# Editing a minibinder against a Chloroflexota response regulator

The target was a response regulator transcription factor from Chloroflexota.

Target sequence: MNETPPAVRLLIADDNAATRAATAALLETGPSPVCIWHAVDGVSAVQLAEQLQPHVVLLDVQMPRLDGIVAAQQIKQRWPEIRVIVQTMYSRYQEQALAAGADEFLLKGSAPAQLLAAVFPAS

Starting binder: QITIKEALKVFYNLYFGSEKIYKKMLKIADGEEEEEEDEESEEYKLFKRVYKKIIKEVKEMNAQ

Predicted starting complex, target first:
Amino acid sequence: MNETPPAVRLLIADDNAATRAATAALLETGPSPVCIWHAVDGVSAVQLAEQLQPHVVLLDVQMPRLDGIVAAQQIKQRWPEIRVIVQTMYSRYQEQALAAGADEFLLKGSAPAQLLAAVFPAS
Amino acid sequence: QITIKEALKVFYNLYFGSEKIYKKMLKIADGEEEEEEDEESEEYKLFKRVYKKIIKEVKEMNAQ
Repeated sequence: MNETPPAVRLLIADDNAATRAATAALLETGPSPVCIWHAVDGVSAVQLAEQLQPHVVLLDVQMPRLDGIVAAQQIKQRWPEIRVIVQTMYSRYQEQALAAGADEFLLKGSAPAQLLAAVFPAS
Repeated sequence: QITIKEALKVFYNLYFGSEKIYKKMLKIADGEEEEEEDEESEEYKLFKRVYKKIIKEVKEMNAQ
């Protein structure tokens, strides 16, 4: 029981199911066990962050109902201990994401090691 | 519903630049090749681990 670390609790928010599957698959190859929940839009991302209190939330920017930058802001304002990573195809969102309180900003298309390092820091 | 190939294509587009490895994994998914390789780069080893997890994730998503 105490010989394995507890799983890192992860919420992946993206409206594309294939993206969530691919991202989850990569994260499952990381150095720690993971427990992964999925959100399909920004509203459900904020609701699940409240319900689950995950260690990490990974947010795409362009989602229906509530974009990922607004979701990042709401999550960090209410639960600053939750690590928020914004990952998107569009580099133009970096300044906005960091200003909203995101702990990391990643471009989709980066090397997989960058996502792994953001979620599983060496600390 | 999503397919293994859709998820694999998205993984390639988001995280890998090696088209050769991606096309090899597509053939493996179709049953046209085995997973054996004479030379195994760290990139190929990672892709193989991810492929196994993609199968799991796709199955779980489609079972809902």

All structures and binding outcomes here were predicted by computation, and none was measured.

## Candidate 1: L14N

The binder bearing L14N was predicted to engage the target about as tightly as the starting design, which remained the reference. Like leucine, asparagine at this helix 1 position lay against target K108 and kept the backbone hydrogen bond to G109, which needs no particular side chain.

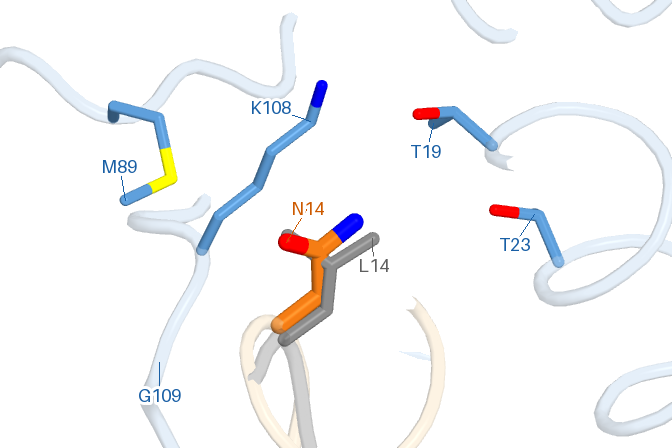
L14N near target K108 and G109, with the old side chain gray, the new one orange and target residues blue. Each close-up shows one of several predicted models, with close polar atoms joined by dashes; some don't hold up in repeat predictions, and the text doesn't count them.

## Candidate 2: I2E

The I2E variant was predicted to bind far less strongly than the reference and could not be placed reliably. Binder I2, in the opening loop, had covered target A17 and A18, whose methyl groups probably offered a carboxylate nothing in return for shedding water.

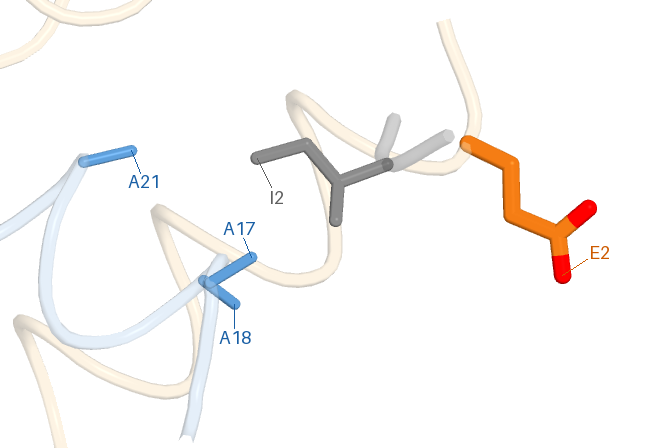
I2E laid onto the earlier pose, beside target A17, A18 and A21.

## Candidate 3: Y15W and L46K

The outcome of Y15W with L46K was a large loss of predicted binding, with no dependable pose. Binder loop residue Y15 had nestled against target L26, P112 and L115 and hydrogen-bonded to T23 and Q87, while binder L46, on helix 3, had touched P112. Either a bulkier ring or a charge could have disrupted this largely nonpolar patch.

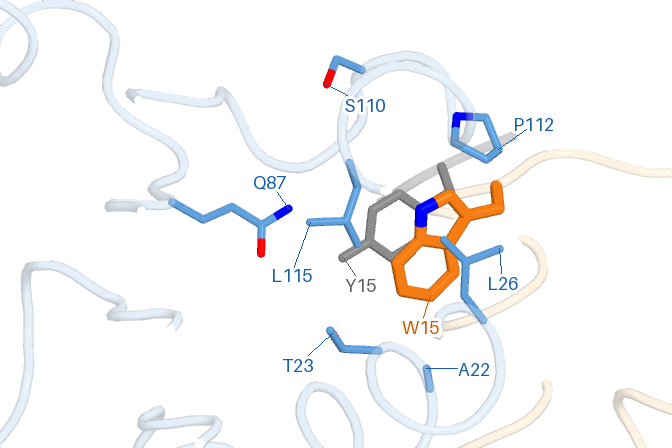
Y15W among target T23, L26, Q87, P112 and L115.

## Candidate 4: A7K, K56Y and E57Q

A7K, K56Y and E57Q sent predicted binding far below the reference and left the pose uncertain. Binder A7 had grazed target A18, A21 and A22, perhaps leaving little room for lysine. Binder K56 had formed a salt bridge with target E28, and binder E57 had sat near that same negative charge. No single edit could be blamed.

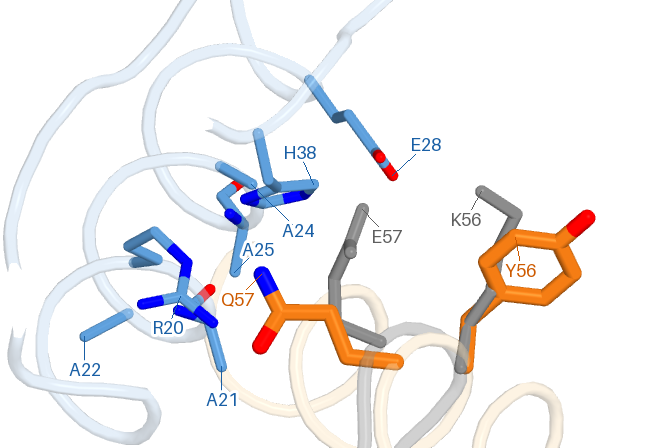
E57Q and K56Y laid onto the earlier pose, near target A24, A25 and E28.

## Candidate 5: E6F and L46Y

The binder bearing E6F and L46Y was predicted to engage the target far less tightly than the reference. Binder F6 made fuller contact with target A18, while Y46 left target P112 to hydrogen-bond with T29. Binder V50 and E57 lost touch with target L26 and A25, respectively, suggesting that helix 3 sat less snugly.

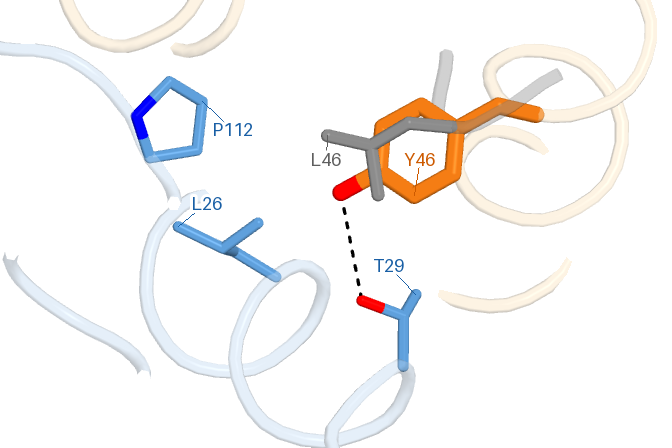
L46Y beside target L26, T29 and P112.

## Candidate 6: I54N

The I54N variant was expected to bind far less strongly than the reference, and its placement was unresolved. Binder I54, on helix 3, had rested on target A25. This lone edit suggested that a polar amide could not replace a hydrophobic side chain against that alanine.

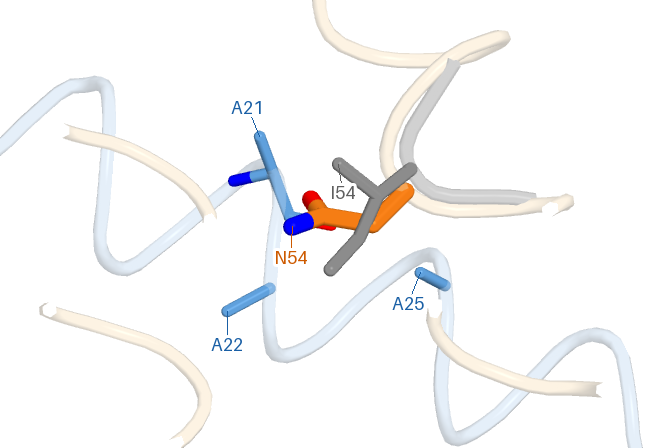
I54N facing target A21, A22 and A25.

## Candidate 7: E6Q and Y15A

The result of E6Q with Y15A was a large loss of computed binding. Binder position 6 still only brushed target A18. Alanine at 15 touched target G109 but gave up the tyrosine's hydrogen bonds and its contacts with target L26, P112 and L115. The vacated pocket was the likelier cause.

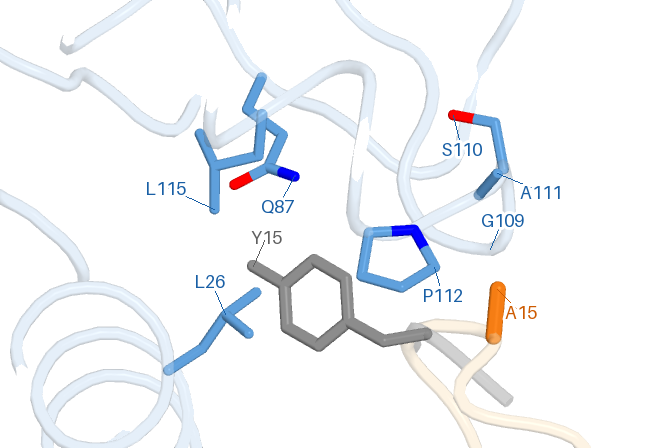
Y15A with target L26, G109, P112 and L115.

## Candidate 8: L14N and F47Q

With L14N and F47Q on the binder, predicted binding was down against the reference. N14 again preserved the contacts with target K108 and G109. Since L14N alone had been neutral, suspicion fell on F47Q, although neither residue at 47 steadily touched the target. The phenylalanine may have supported the binder's own fold.

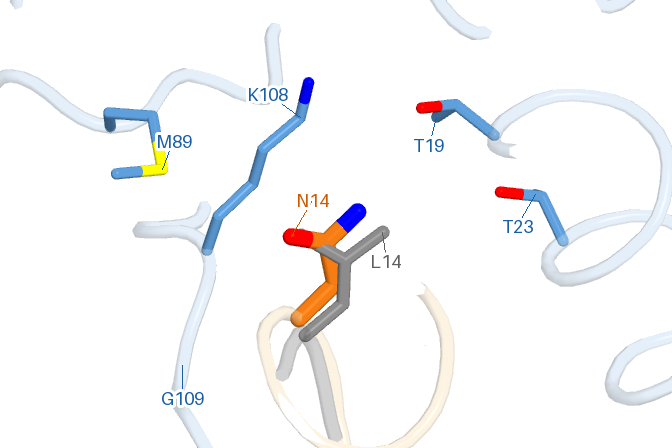
L14N beside target T19, K108 and G109.

## Candidate 9: Y15F, I28V and E57Q

The binder bearing Y15F, I28V and E57Q was predicted to engage the target about as tightly as the reference, which stayed unchanged. F15 kept the ring's nonpolar contacts without hydrogen bonds to target T23 and Q87, suggesting that the hydroxyl was dispensable. Q57 replaced a like-charge pairing with a hydrogen bond to target E28. Binder position 28 stayed off the interface.

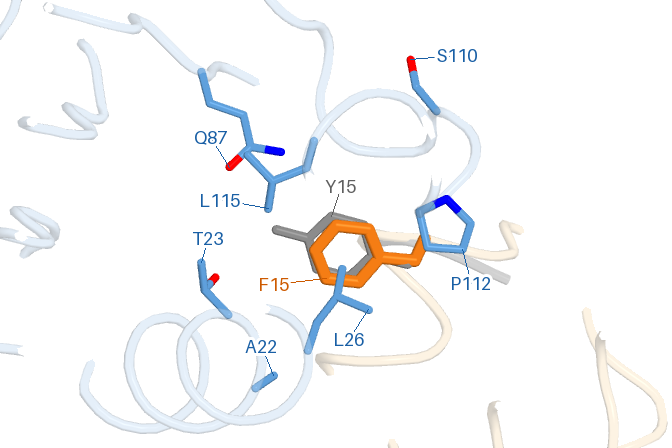
Y15F among target T23, L26, Q87, P112 and L115.

## Candidate 10: I2F and F11I

The variant with I2F and F11I was modelled as binding less strongly than the reference. F2 extended its reach to target A21, but I11 touched target A22 in place of L26, and binder Y15 lost its hydrogen bond to target T23. Removing the ring from L26 may have outweighed the added contact.

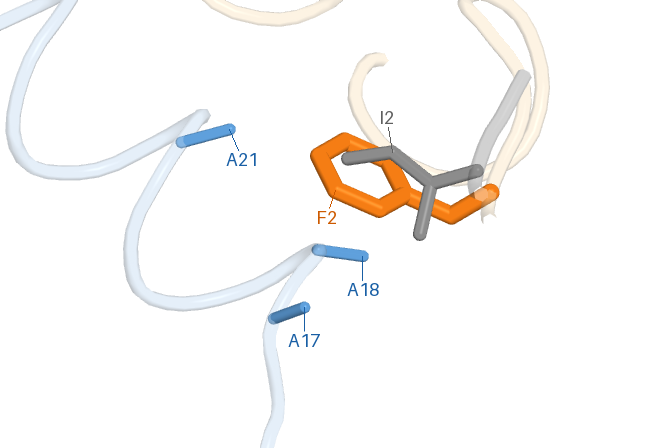
I2F against target A17, A18 and A21.

## Candidate 11: L14Q, F16Y and V50M

The outcome of L14Q, F16Y and V50M was a large loss of predicted binding. Q14 retained target K108 and G109, Y16 made no lasting contact, and M50 reached target A25 as well as L26. These contacts did not explain the drop.

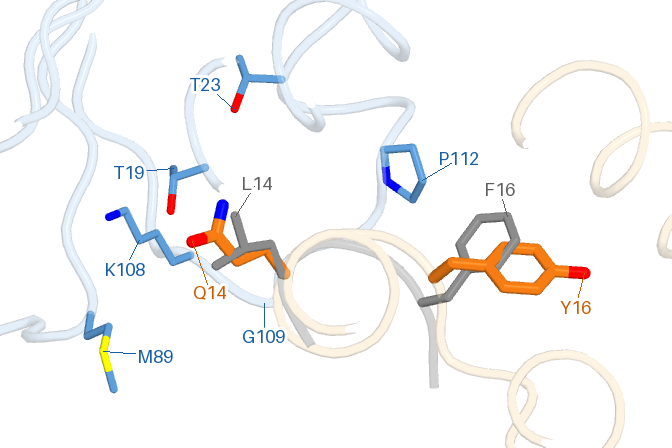
L14Q and F16Y near target K108, G109 and P112.

## Candidate 12: L46F and E57Q

L46F and E57Q raised predicted binding above the reference, and both were carried forward. F46 shifted from target P112 to L26, which binder V50 released, and Q57 again hydrogen-bonded to target E28. An aromatic ring on leucine and relief of charge repulsion were both plausible benefits. Neither was isolated, though E57Q had brought no net gain alongside the other edits of candidate 9.

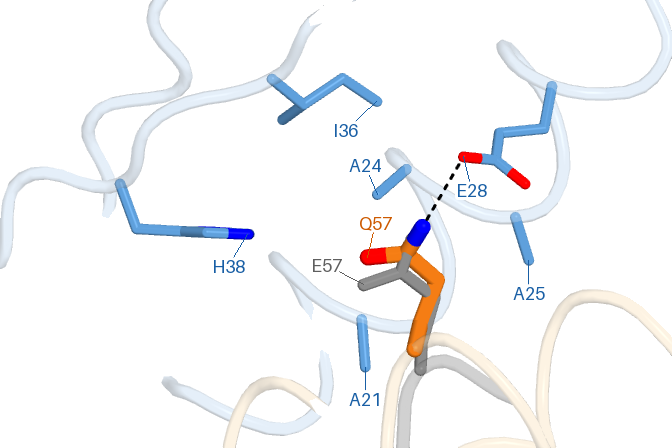
E57Q beside target A21, A24, A25 and E28.

## Candidate 13: I2V, L14R and Q57F

The binder bearing I2V, L14R and Q57F was predicted to engage the target far less tightly than the new reference. V2 kept target A17 and A18, R14 formed salt bridges with target D14 and D60, and F57 lost the hydrogen bond to target E28. Salt bridges need not repay the cost of desolvating their charges, and a phenyl ring may have suited E28 poorly.

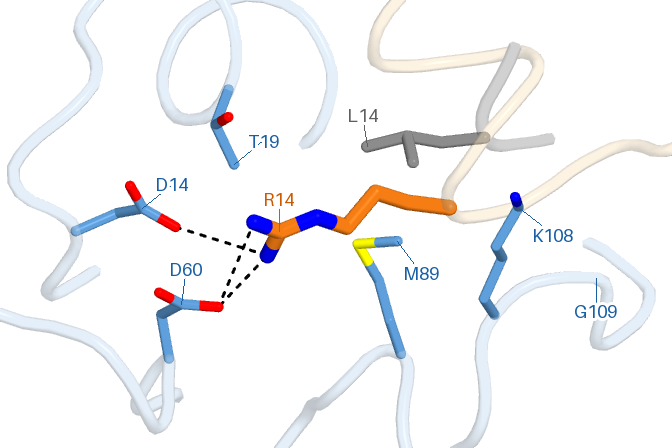
L14R with target D14, D60, K108 and G109.

## Candidate 14: I2N and K53A

The variant with I2N and K53A was expected to bind less strongly than the reference. N2 let go of target A17 and A18, while A53 still touched target A25 and E28. Binder Q57 gained a hydrogen bond to target H38 but left A21 and A25. Thinner coverage of the target's alanines was a possible cause.

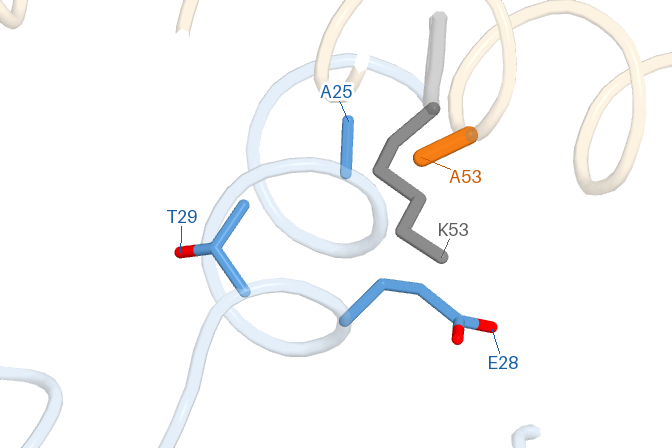
K53A near target A25, E28 and T29.

## Candidate 15: V10A

The outcome of V10A was a gain in predicted binding, making this candidate the reference. On helix 1, valine had touched target A18, T19 and A22, whereas alanine touched only A18. However, binder L14 now reached target T19, and binder F16 reached target G109. Trimming the branched side chain probably let its neighbours settle closer.

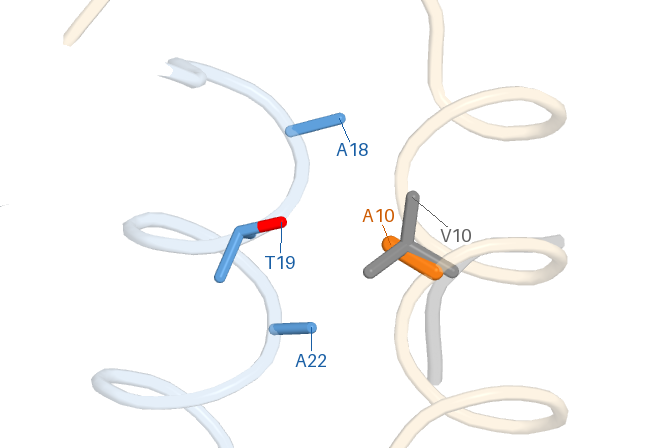
V10A facing target A18, T19 and A22.

## Candidate 16: I2M, K53I and M61Y

With I2M, K53I and M61Y on the binder, computed binding fell below the reference. M2 added target A21, and I53 kept target A25 and E28. Binder M61 had spanned target A17, R20, A21 and H38, but tyrosine held only A17, perhaps because a rigid ring followed that surface less well than a flexible chain.

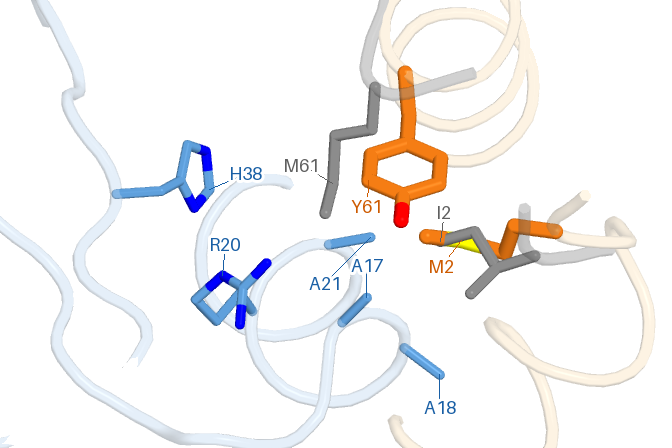
I2M and M61Y near target A17, A18, R20, A21 and H38.

## Candidate 17: Y15F, Y22K and I54M

The binder bearing Y15F, Y22K and I54M was predicted to engage the target more tightly than the reference, and replaced it. F15 stayed in its pocket without the hydrogen bond to target T23, M54 reached target A22 as well as A25, and K22, on binder helix 2, made no steady contact. Binder F16 traded target G109 for a backbone hydrogen bond with S110, and binder F47 met target P112. Methionine's longer nonpolar reach may have helped, but the credit belonged to the set.

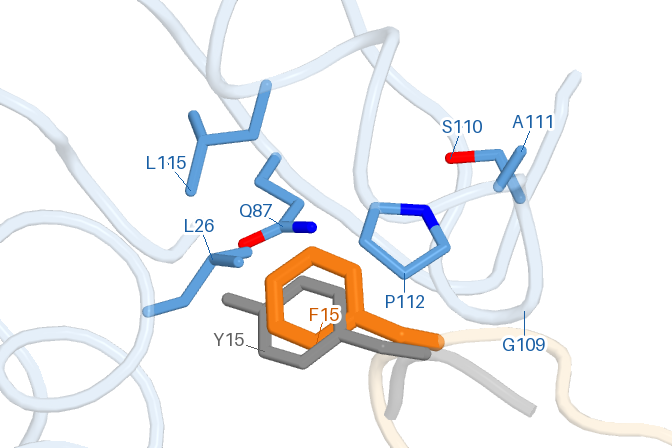
Y15F with target L26, S110, P112 and L115.

## Candidate 18: I2V, A7I and K53N

The variant with I2V, A7I and K53N was predicted to bind less strongly than the reference. I7 pressed against target A18, A21 and A22, but V2 lost target A17. N53 hydrogen-bonded to the backbone of target A25 and left E28, which also lost its hydrogen bond from binder Q57. Those losses may have outweighed the new contacts.

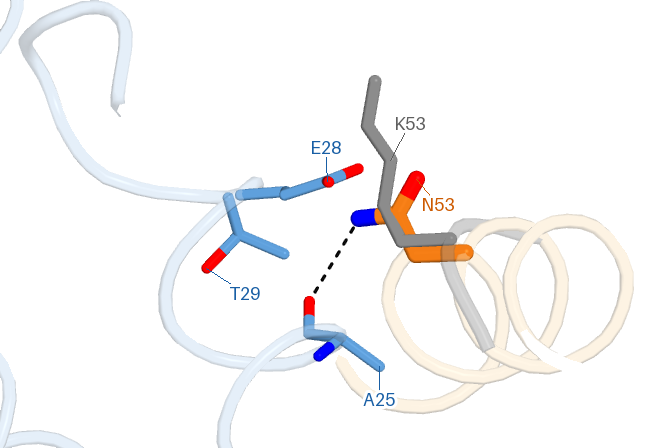
K53N beside target A25, E28 and T29.

## What this target wants from a binder

Candidate 17 was the best design, with predicted binding far stronger than at the start. It carried V10A, Y15F, Y22K, L46F, I54M and E57Q.

Final binder: QITIKEALKAFYNLFFGSEKIKKKMLKIADGEEEEEEDEESEEYKFFKRVYKKMIKQVKEMNAQ

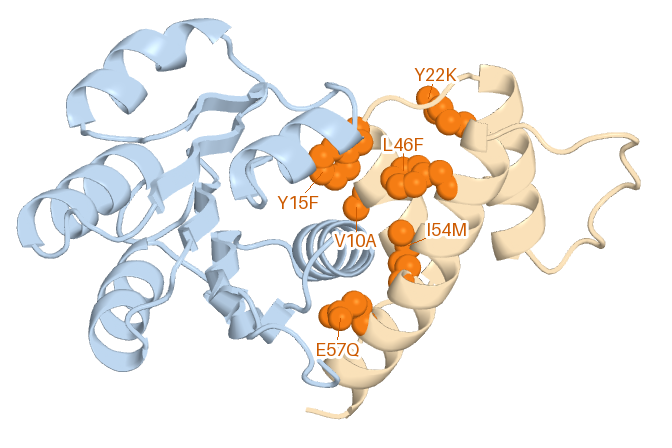
The final complex, with the target pale blue, the binder pale orange and side chains that differ from the start as orange spheres.

The predictions favored nonpolar cover for the target's alanine-rich helix: isoleucine at binder position 2, a small alanine at 10, and flexible methionines at 54 and 61. Around target L26, P112 and L115, the best design used phenylalanines at 11, 15, 46 and 47, with valine at 50. The ring at 15 appeared to matter more than its hydroxyl.

The favored polar contacts were backbone hydrogen bonds from binder 14 and 16 to target G109 and S110, and lysine at 56 and neutral glutamine at 57 facing target E28, with binder K53 alongside.

The clearest things to avoid were a negative charge at 2 and a polar amide at 54. With less certainty, because other edits came along, the predictions disfavored alanine or tryptophan at 15, lysine or tyrosine at 46, glutamine at 47 and tyrosine at 61. Overall, they rewarded a close nonpolar fit more reliably than added salt bridges or hydrogen bonds.